# Reshaping a nanobody against sheep interferon tau-1

The target, interferon tau-1 from Ovis aries: CYLSRKLMLDARENLKLLDRMNRLSPHSCLQDRKDFGLPQEMVEGDQLQKDQAFPVLYEMLQQSFNLFYTEHSSAAWDTTLLEQLCTGLQQQLDHLDTCRGQVMGEEDSELGNMDPIVTVKKYFQGIYDYLQEKGYSDCAWEIVRVEMMRALTVSTTLQKRLTKMGGDLNSP

The starting nanobody (VHH): EVQVVESGGGLVQPGGSLRLSCAASGFGGLGFHQAIAWYRQAPGNQHERVAIIFFNSYTRYPDSVKGRFTISRDNAKNTGYLQMNSLKSEDTAVYYCARILFGDGPGSEKEYWGQGTQVTVSS

Modelled complex:
């Protein structure tokens, strides 16, 4: 398997898709803004161990896919862009899944600390709860779209970390 | 009214192959938030998902069948298929097709199951 610049290119394309999905003016939804508690310090900091970077990245991408691959999302967004986004997220997840053994090493997977995974799940649960509370309004979805652009941008830090680990083995 | 009907089960020797079909009516077609999955259940066991295919033909399989089972779909016929190769005795089970409509968040899926088709792998 090969963690490559393809993974980073896919991430870039997904961010472009999220940007293109914008349907509302920047000031239309100011009263719907919410802080969802993105765990940016955990993801970008030095605290994640080698064996935690992969599962945290995977969980962030999986939760992003789950968020957009829903009936309410299909009613909110342009069908073509939404399908392209979901496919792009699936491609990233499939790429990571084929590389799982190589990236995580051969140590017992039960040695990893599960707290970072739980933190990511709680972050996304907050987004689900917000959408439900707001009745899946256009403004609520716009707030979530912007938040997801932020979350996926932060997750590229983990992608770069994982790419460097693979690159050390094959550096010319 | 929604109907999901499996077919293609039967008796086969170890190493053999079977192709299961999953026809549906009453759905109006395969939409974005829909998937087709195959599950199996042997006596005394819980249901195990053995394949799923999404709107864009992405598929996922558990390790127990990966490389041996292939799920596919024909949108024009509103039908899914499960090709099962290199069958083993432990693949003996009732196989169910399910149409899954994904909804709001995890655990909110609506699943429409068929009645099942028996697959028996024995010498």

The site was largely helical, with target Y69 flanked by the acidic residues E71 and E83. Binder F32, F54, F55 and F102 gathered around that tyrosine. CDR2 also reached target Q90, D94 and D97, while CDR3 extended to target H72 and Y128.

All structures and binding effects described here came from prediction, not from laboratory measurement. Numbering is sequential along each chain and follows no antibody scheme. Every substitution was made in the binder, starting from the best design so far, called the reference.

## Step 1: H33A, F55L, N56D

Relative to the starting design, these substitutions were predicted to strongly disfavor complex formation. Binder H33 had rested on target T70 and E71, F55 had covered target Y69 and E83, and N56 had hydrogen-bonded to target T87 and Q90. The variant could not be placed reliably, leaving the cause unresolved.

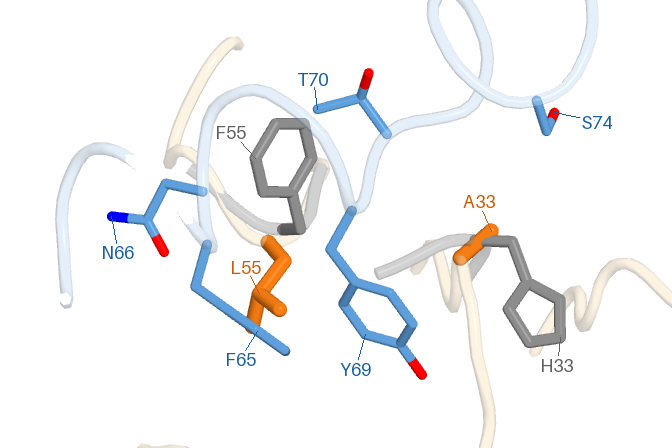
F55L and H33A near target Y69, T70 and S74, with the old binder overlaid on the new pose (old side chains gray, new orange, target blue). Only one of the repeated predictions is pictured each time, with dashes for its possible hydrogen bonds; only those that persist from model to model count as bonds in the text.

## Step 2: F54R, Y58R

The computed verdict on this CDR2 pair was much worse binding, with no dependable pose. Flexible cations replaced rings that had lain against target Y69 (F54) and target Q90, Q91 and D94 (binder Y58). Losing both surfaces together may have been too costly.

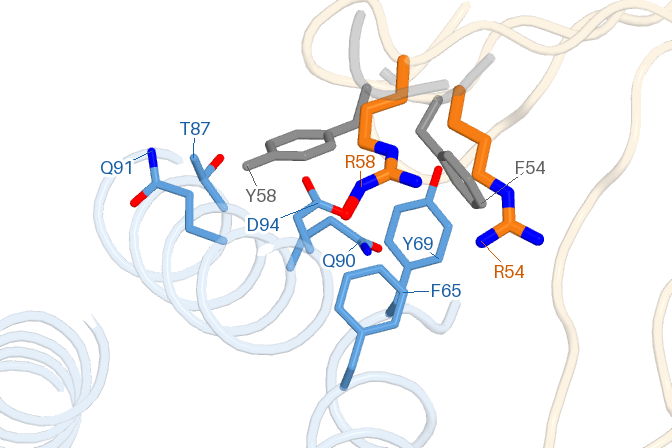
Y58R and F54R with target F65, Y69, Q90 and D94.

## Step 3: N56K, D104G

This variant's modelled binding was judged better, and it became the reference. Curiously, both substitutions removed hydrogen bonds, N56's to target T87 and Q90 and D104's to target H72. The binder shifted, bringing F54 against target Q90, R60 against target D94 and F102 against target N66, although binder F32 lost some packing. The repositioning may have outweighed the losses.

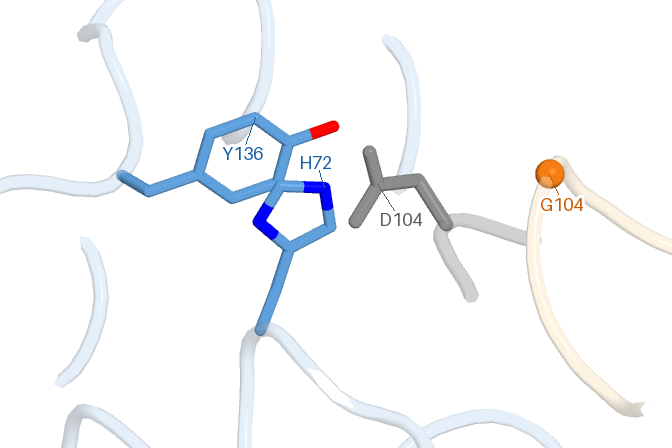
D104G beside target H72 and Y136.

## Step 4: F55G, Y58R

Per the model, this pair probably left affinity about the same, and it was not kept. G55 retained the backbone hydrogen bond to target Y69 but gave up packing on target Y69, E83 and C86, where binder F32 moved in. R58 formed salt bridges with target D94 and D97, while binder R60 lost its bridge to D94. The exchanges apparently cancelled.

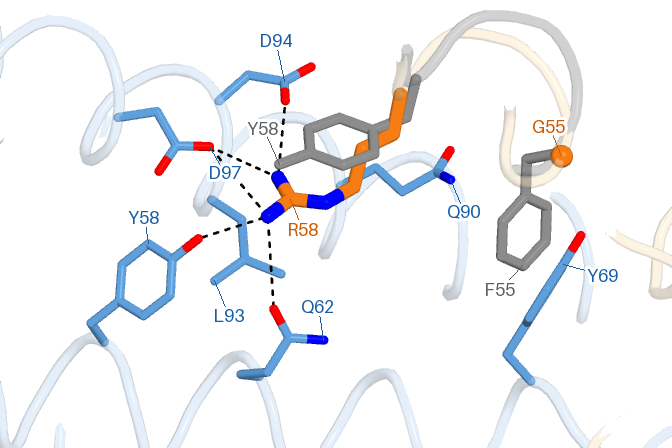
Y58R and F55G with target Y69, D94 and D97, the old binder overlaid on the new pose.

## Step 5: G29S, Y58R, G103I

This variant was predicted to be about as effective a binder as the reference, which stood. R58 hydrogen-bonded to target Y58 and Q62, I103 made backbone bonds with target E71 and H72, and S29 found no lasting partner. Packing lost by binder F54, F55 and R60 may have offset the additions.

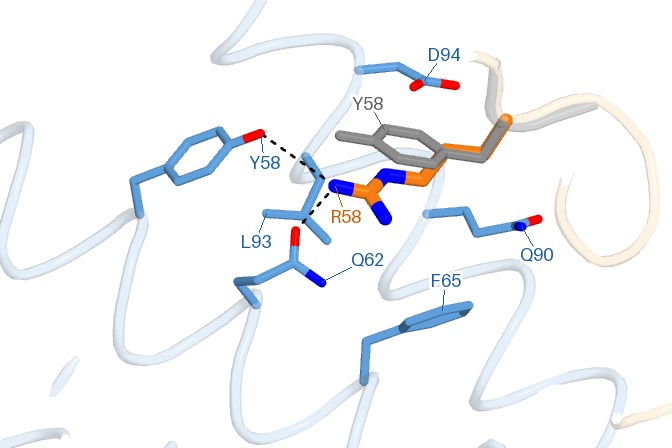
Y58R with target Y58, Q62, Q90 and L93, the old binder overlaid on the new pose.

## Step 6: F54R, F55P, F102Y

Compared with the reference, this binder showed a large loss of predicted affinity and no trustworthy pose. All three phenylalanines had touched target Y69. Proline also constrains the backbone, which at binder position 55 had hydrogen-bonded to that tyrosine, but its effect was not isolated.

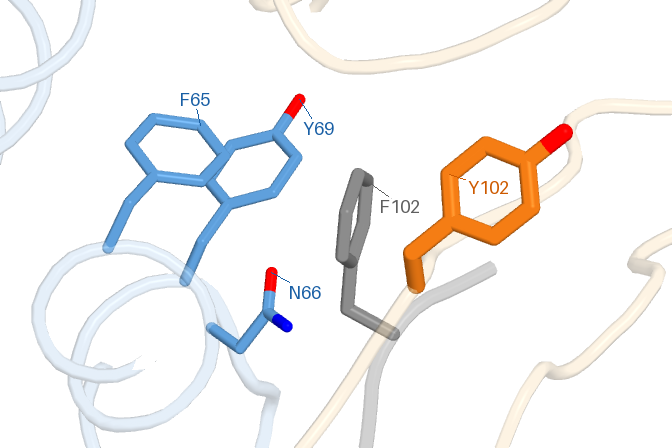
F102Y with target F65, N66 and Y69.

## Step 7: Y58R, R60K

In the prediction, this pair seemed to disfavor complex formation. R58 again reached target Y58 and Q62, but K60 only grazed the target, losing R60's salt bridge to target D94. Binder Y58's hydrogen bond to that aspartate went too, so neglecting the carboxylate may have contributed.

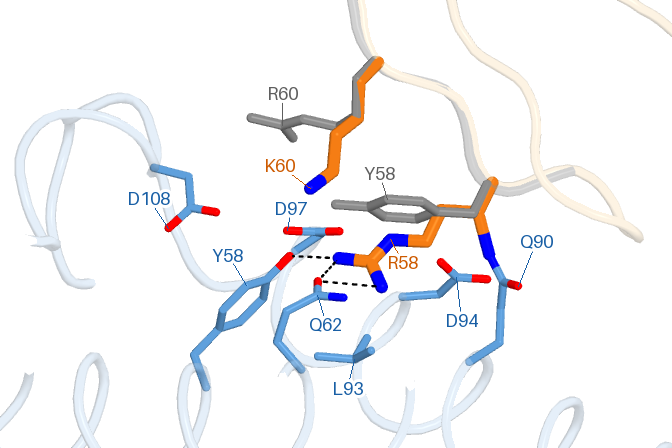
Y58R and R60K with target Q62, D94 and D108, the old binder overlaid on the new pose.

## Step 8: G105H, P106H

The computed verdict on these CDR3 histidines was steady binding, so the reference stayed. P106's broad packing, including target F124 and Y128, narrowed to H106 touching and hydrogen-bonding to target Q125, while H105 made no stable contact. New hydrogen bonds to target N66 and Q62 perhaps compensated.

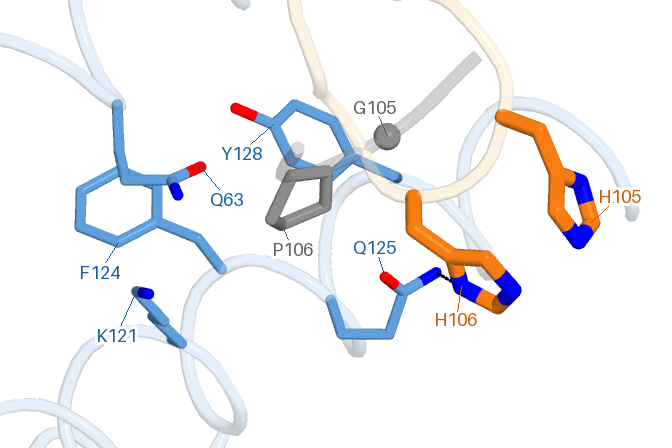
P106H and G105H with target F124, Q125 and Y128.

## Step 9: F102M, P106N

Against the reference, this variant's modelled binding was judged worse. M102 kept target Y69 but lost target F65 and N66, and N106 merely brushed target Q125 and Y128. Trading two rings for flexible side chains plausibly loosened the fit of CDR3.

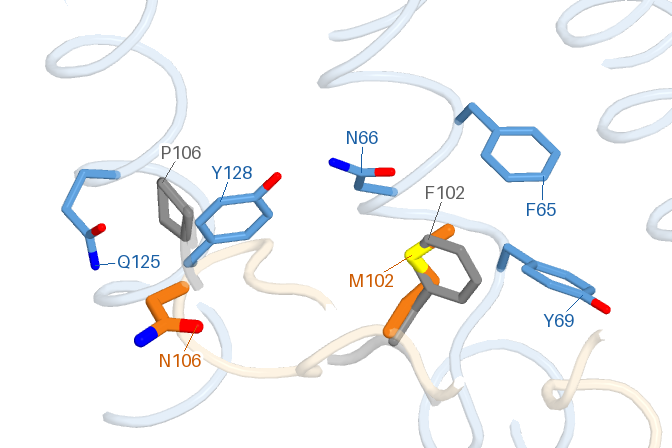
P106N and F102M with target Y69, Q125 and Y128, the old binder overlaid on the new pose.

## Step 10: H33F, K56L, F102Y

Per the model, these substitutions probably lowered affinity sharply. H33 had lain against target Y69 and S74, F102 had met target F65, N66 and Y69, and K56 had lacked a regular partner. With no credible new pose, the contacts could not explain the drop.

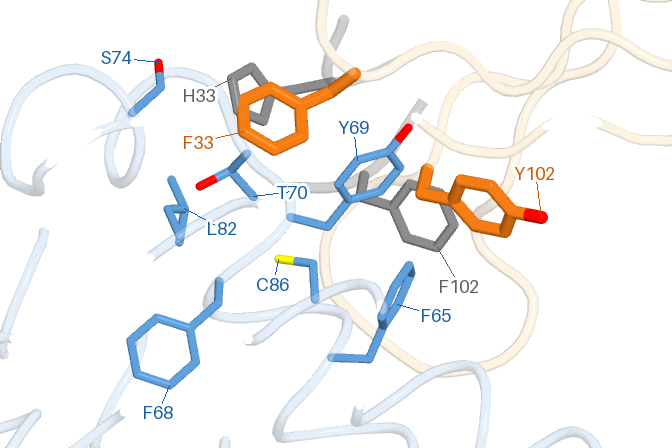
H33F and F102Y with target F65, Y69, S74 and L82.

## Step 11: H33F, F55G, Y58R

This variant was predicted to be a stronger binder and became the reference. F33 kept the histidine's contacts with target Y69 and S74 and added target L82 and E83. G55 held its backbone bond, binder F32 took over the surface F55 had vacated, and R58 paired with target D94.

Step 4 differed only in lacking H33F, so that substitution earned the credit in this background. The less polar ring presumably suited target L82 better.

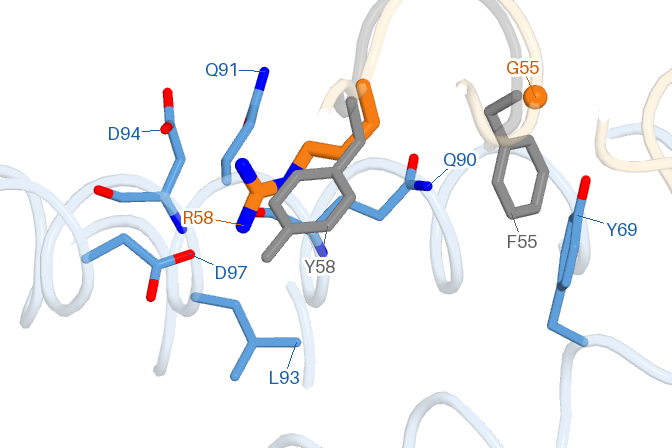
Y58R and F55G with target Y69, Q90 and D94, the old binder overlaid on the new pose.

## Step 12: F32N, A35E, F54H

The binder carrying these substitutions showed a large loss of computed affinity and could not be positioned with confidence. F32 had covered target Y69, E83 and C86, F54 had met target F65 and Y69, and A35 had skimmed the same tyrosine. Adding polarity and charge around that ring probably disrupted its hydrophobic enclosure.

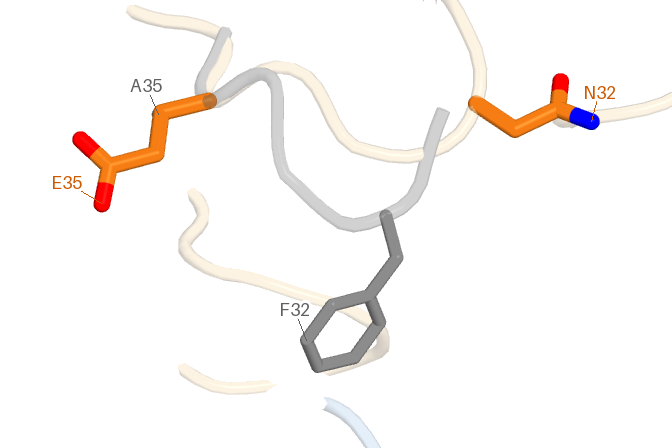
F32N and A35E, with the old binder overlaid on the new pose.

## Step 13: F32V, F33N, R58Y

Relative to the reference, this set was predicted to strongly disfavor complex formation, and its pose was uncertain. It removed both CDR1 rings from target Y69, along with the charge that had paired with target D94. Any of these losses could have mattered.

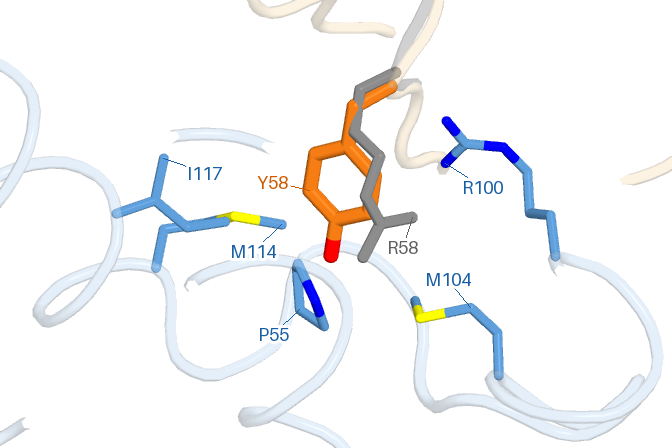
R58Y with target P55, R100 and M114, the old binder overlaid on the new pose.

## Step 14: I52F, G105Y

The computed verdict was slightly improved binding, and both substitutions were carried forward. Where glycine had hardly reached target Y128, Y105 lay against target Y128, D129 and Q132 and hydrogen-bonded to target Q125 and D129. Binder position 52 made no consistent contact before or after. The tyrosine, offering both a ring and a hydroxyl, seemed the likelier contributor but was never tested alone.

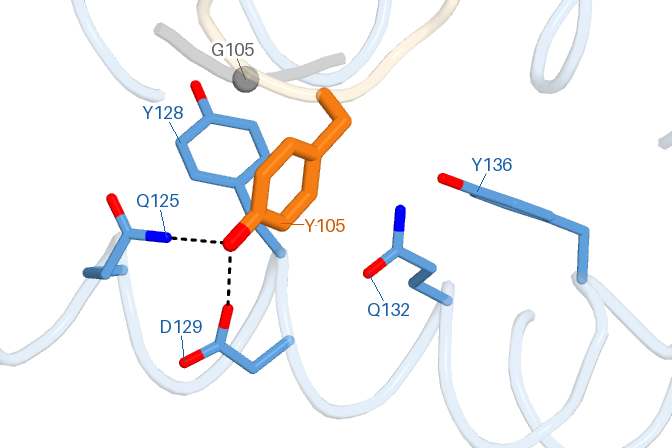
G105Y with target Q125, Y128, D129 and Q132.

## Step 15: F33H, F54L, F102Y

This variant's modelled binding was judged far worse, with no reliable pose. Three binder rings around target Y69 changed at once: position 33 became more polar, 54 lost its aromatic face and 102 gained a hydroxyl. Their effects could not be separated.

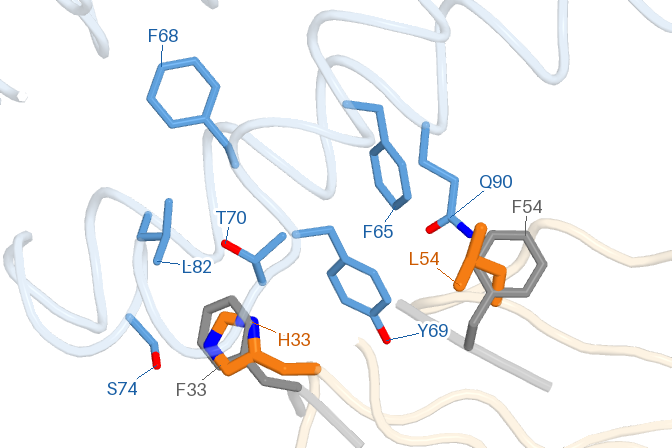
F33H and F54L with target F65, Y69 and L82.

## Step 16: L101Y, F102R

Per the model, this pair probably lowered affinity greatly. Y101 rested on target E71 as leucine had. R102 kept the backbone bond to target E71 and gained a hydrogen bond to target N66, but left target Y69, while binder F54 lost target F65. A polar bond was apparently a poor exchange for aromatic packing.

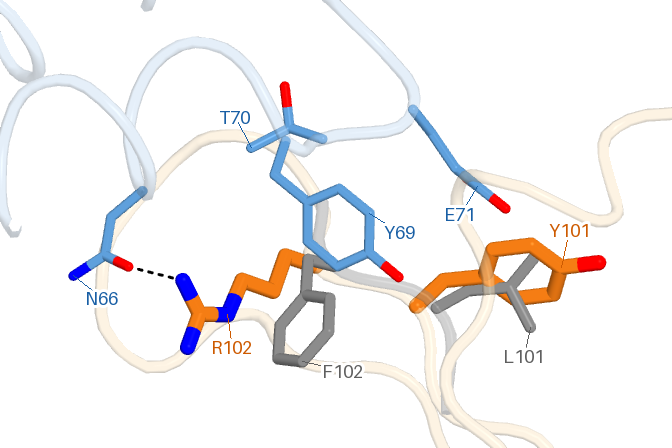
F102R and L101Y with target N66, Y69, T70 and E71.

## Step 17: F33H, R58Y, F102Y

This variant was predicted to be a much weaker binder, and no convincing pose emerged. Alongside F102Y, it reversed two substitutions from step 11, removing the phenyl ring on target L82 and the salt bridge to target D94. Those reversals may have driven the loss.

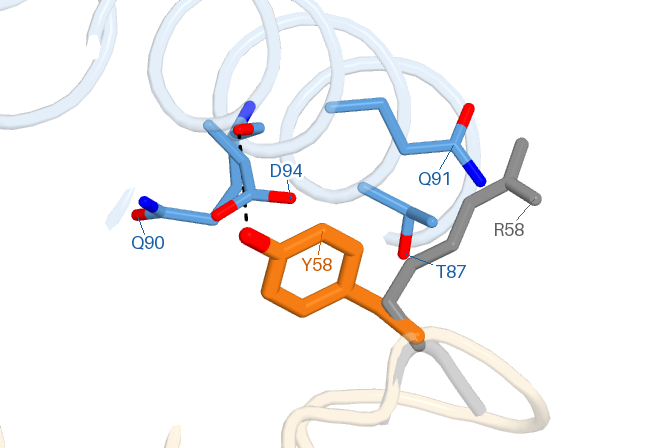
R58Y with target T87, Q90, Q91 and D94.

## Step 18: G29S, F54R, F102Y

Compared with the reference, this binder showed a gain in predicted affinity and was kept. R54 preserved the packing on target F65 and Y69, adding a hydrogen bond to target N66 and a backbone bond to target Q90. Y102 retained phenylalanine's contacts, and S29 only brushed target T79 and E83. Binder K110 gained a salt bridge to target E71.

F54R and F102Y had appeared earlier only in much poorer variants, so their effects probably depended on the surrounding residues.

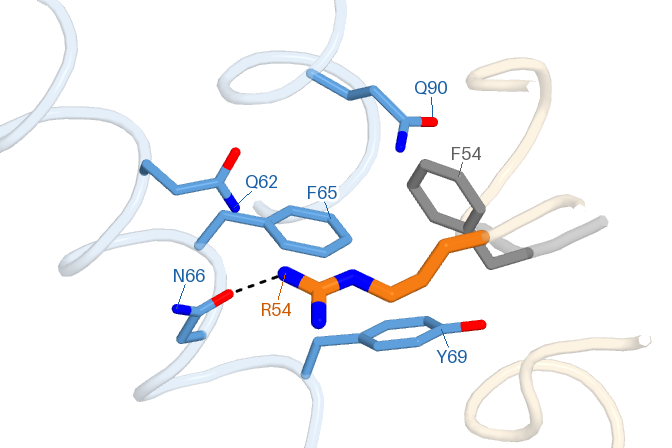
F54R with target F65, N66, Y69 and Q90.

## The final design

Step 18 gave the best design, with a confidently modelled interface and predicted binding far better than at the start. It carried G29S, H33F, I52F, F54R, F55G, N56K, Y58R, F102Y, D104G and G105Y.

Its sequence: EVQVVESGGGLVQPGGSLRLSCAASGFGSLGFFQAIAWYRQAPGNQHERVAFIRGKSRTRYPDSVKGRFTISRDNAKNTGYLQMNSLKSEDTAVYYCARILYGGYPGSEKEYWGQGTQVTVSS

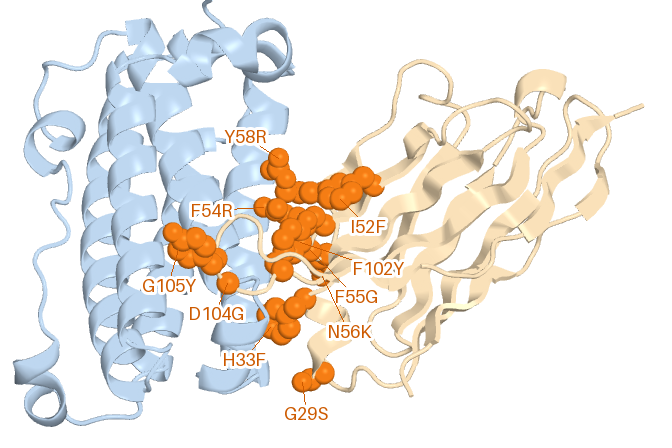
The final complex, with the target pale blue, the binder pale orange and side chains differing from the start as orange spheres.

## What this target wants from a binder

Above all, the predictions favored enclosing target Y69 with aromatic rings: phenylalanine at binder positions 32 and 33, and phenylalanine or tyrosine at 102. Binder position 54 accepted phenylalanine or, in the final setting, an arginine that preserved the packing. Glycine sufficed at 55, with its backbone bond intact and F32 covering the vacated surface.

Around that core, they favored cations facing acidic residues, with binder R58 at target D94 and D97 and binder K110 at target E71. Tyrosine at binder position 105, against target Y128, accompanied a slight further gain.

They disfavored combinations that stripped the ring from binder position 32, 33 or 102, or gave up the pairing with target D94. Extra hydrogen bonds did not reliably raise predicted affinity when packing was lost in exchange.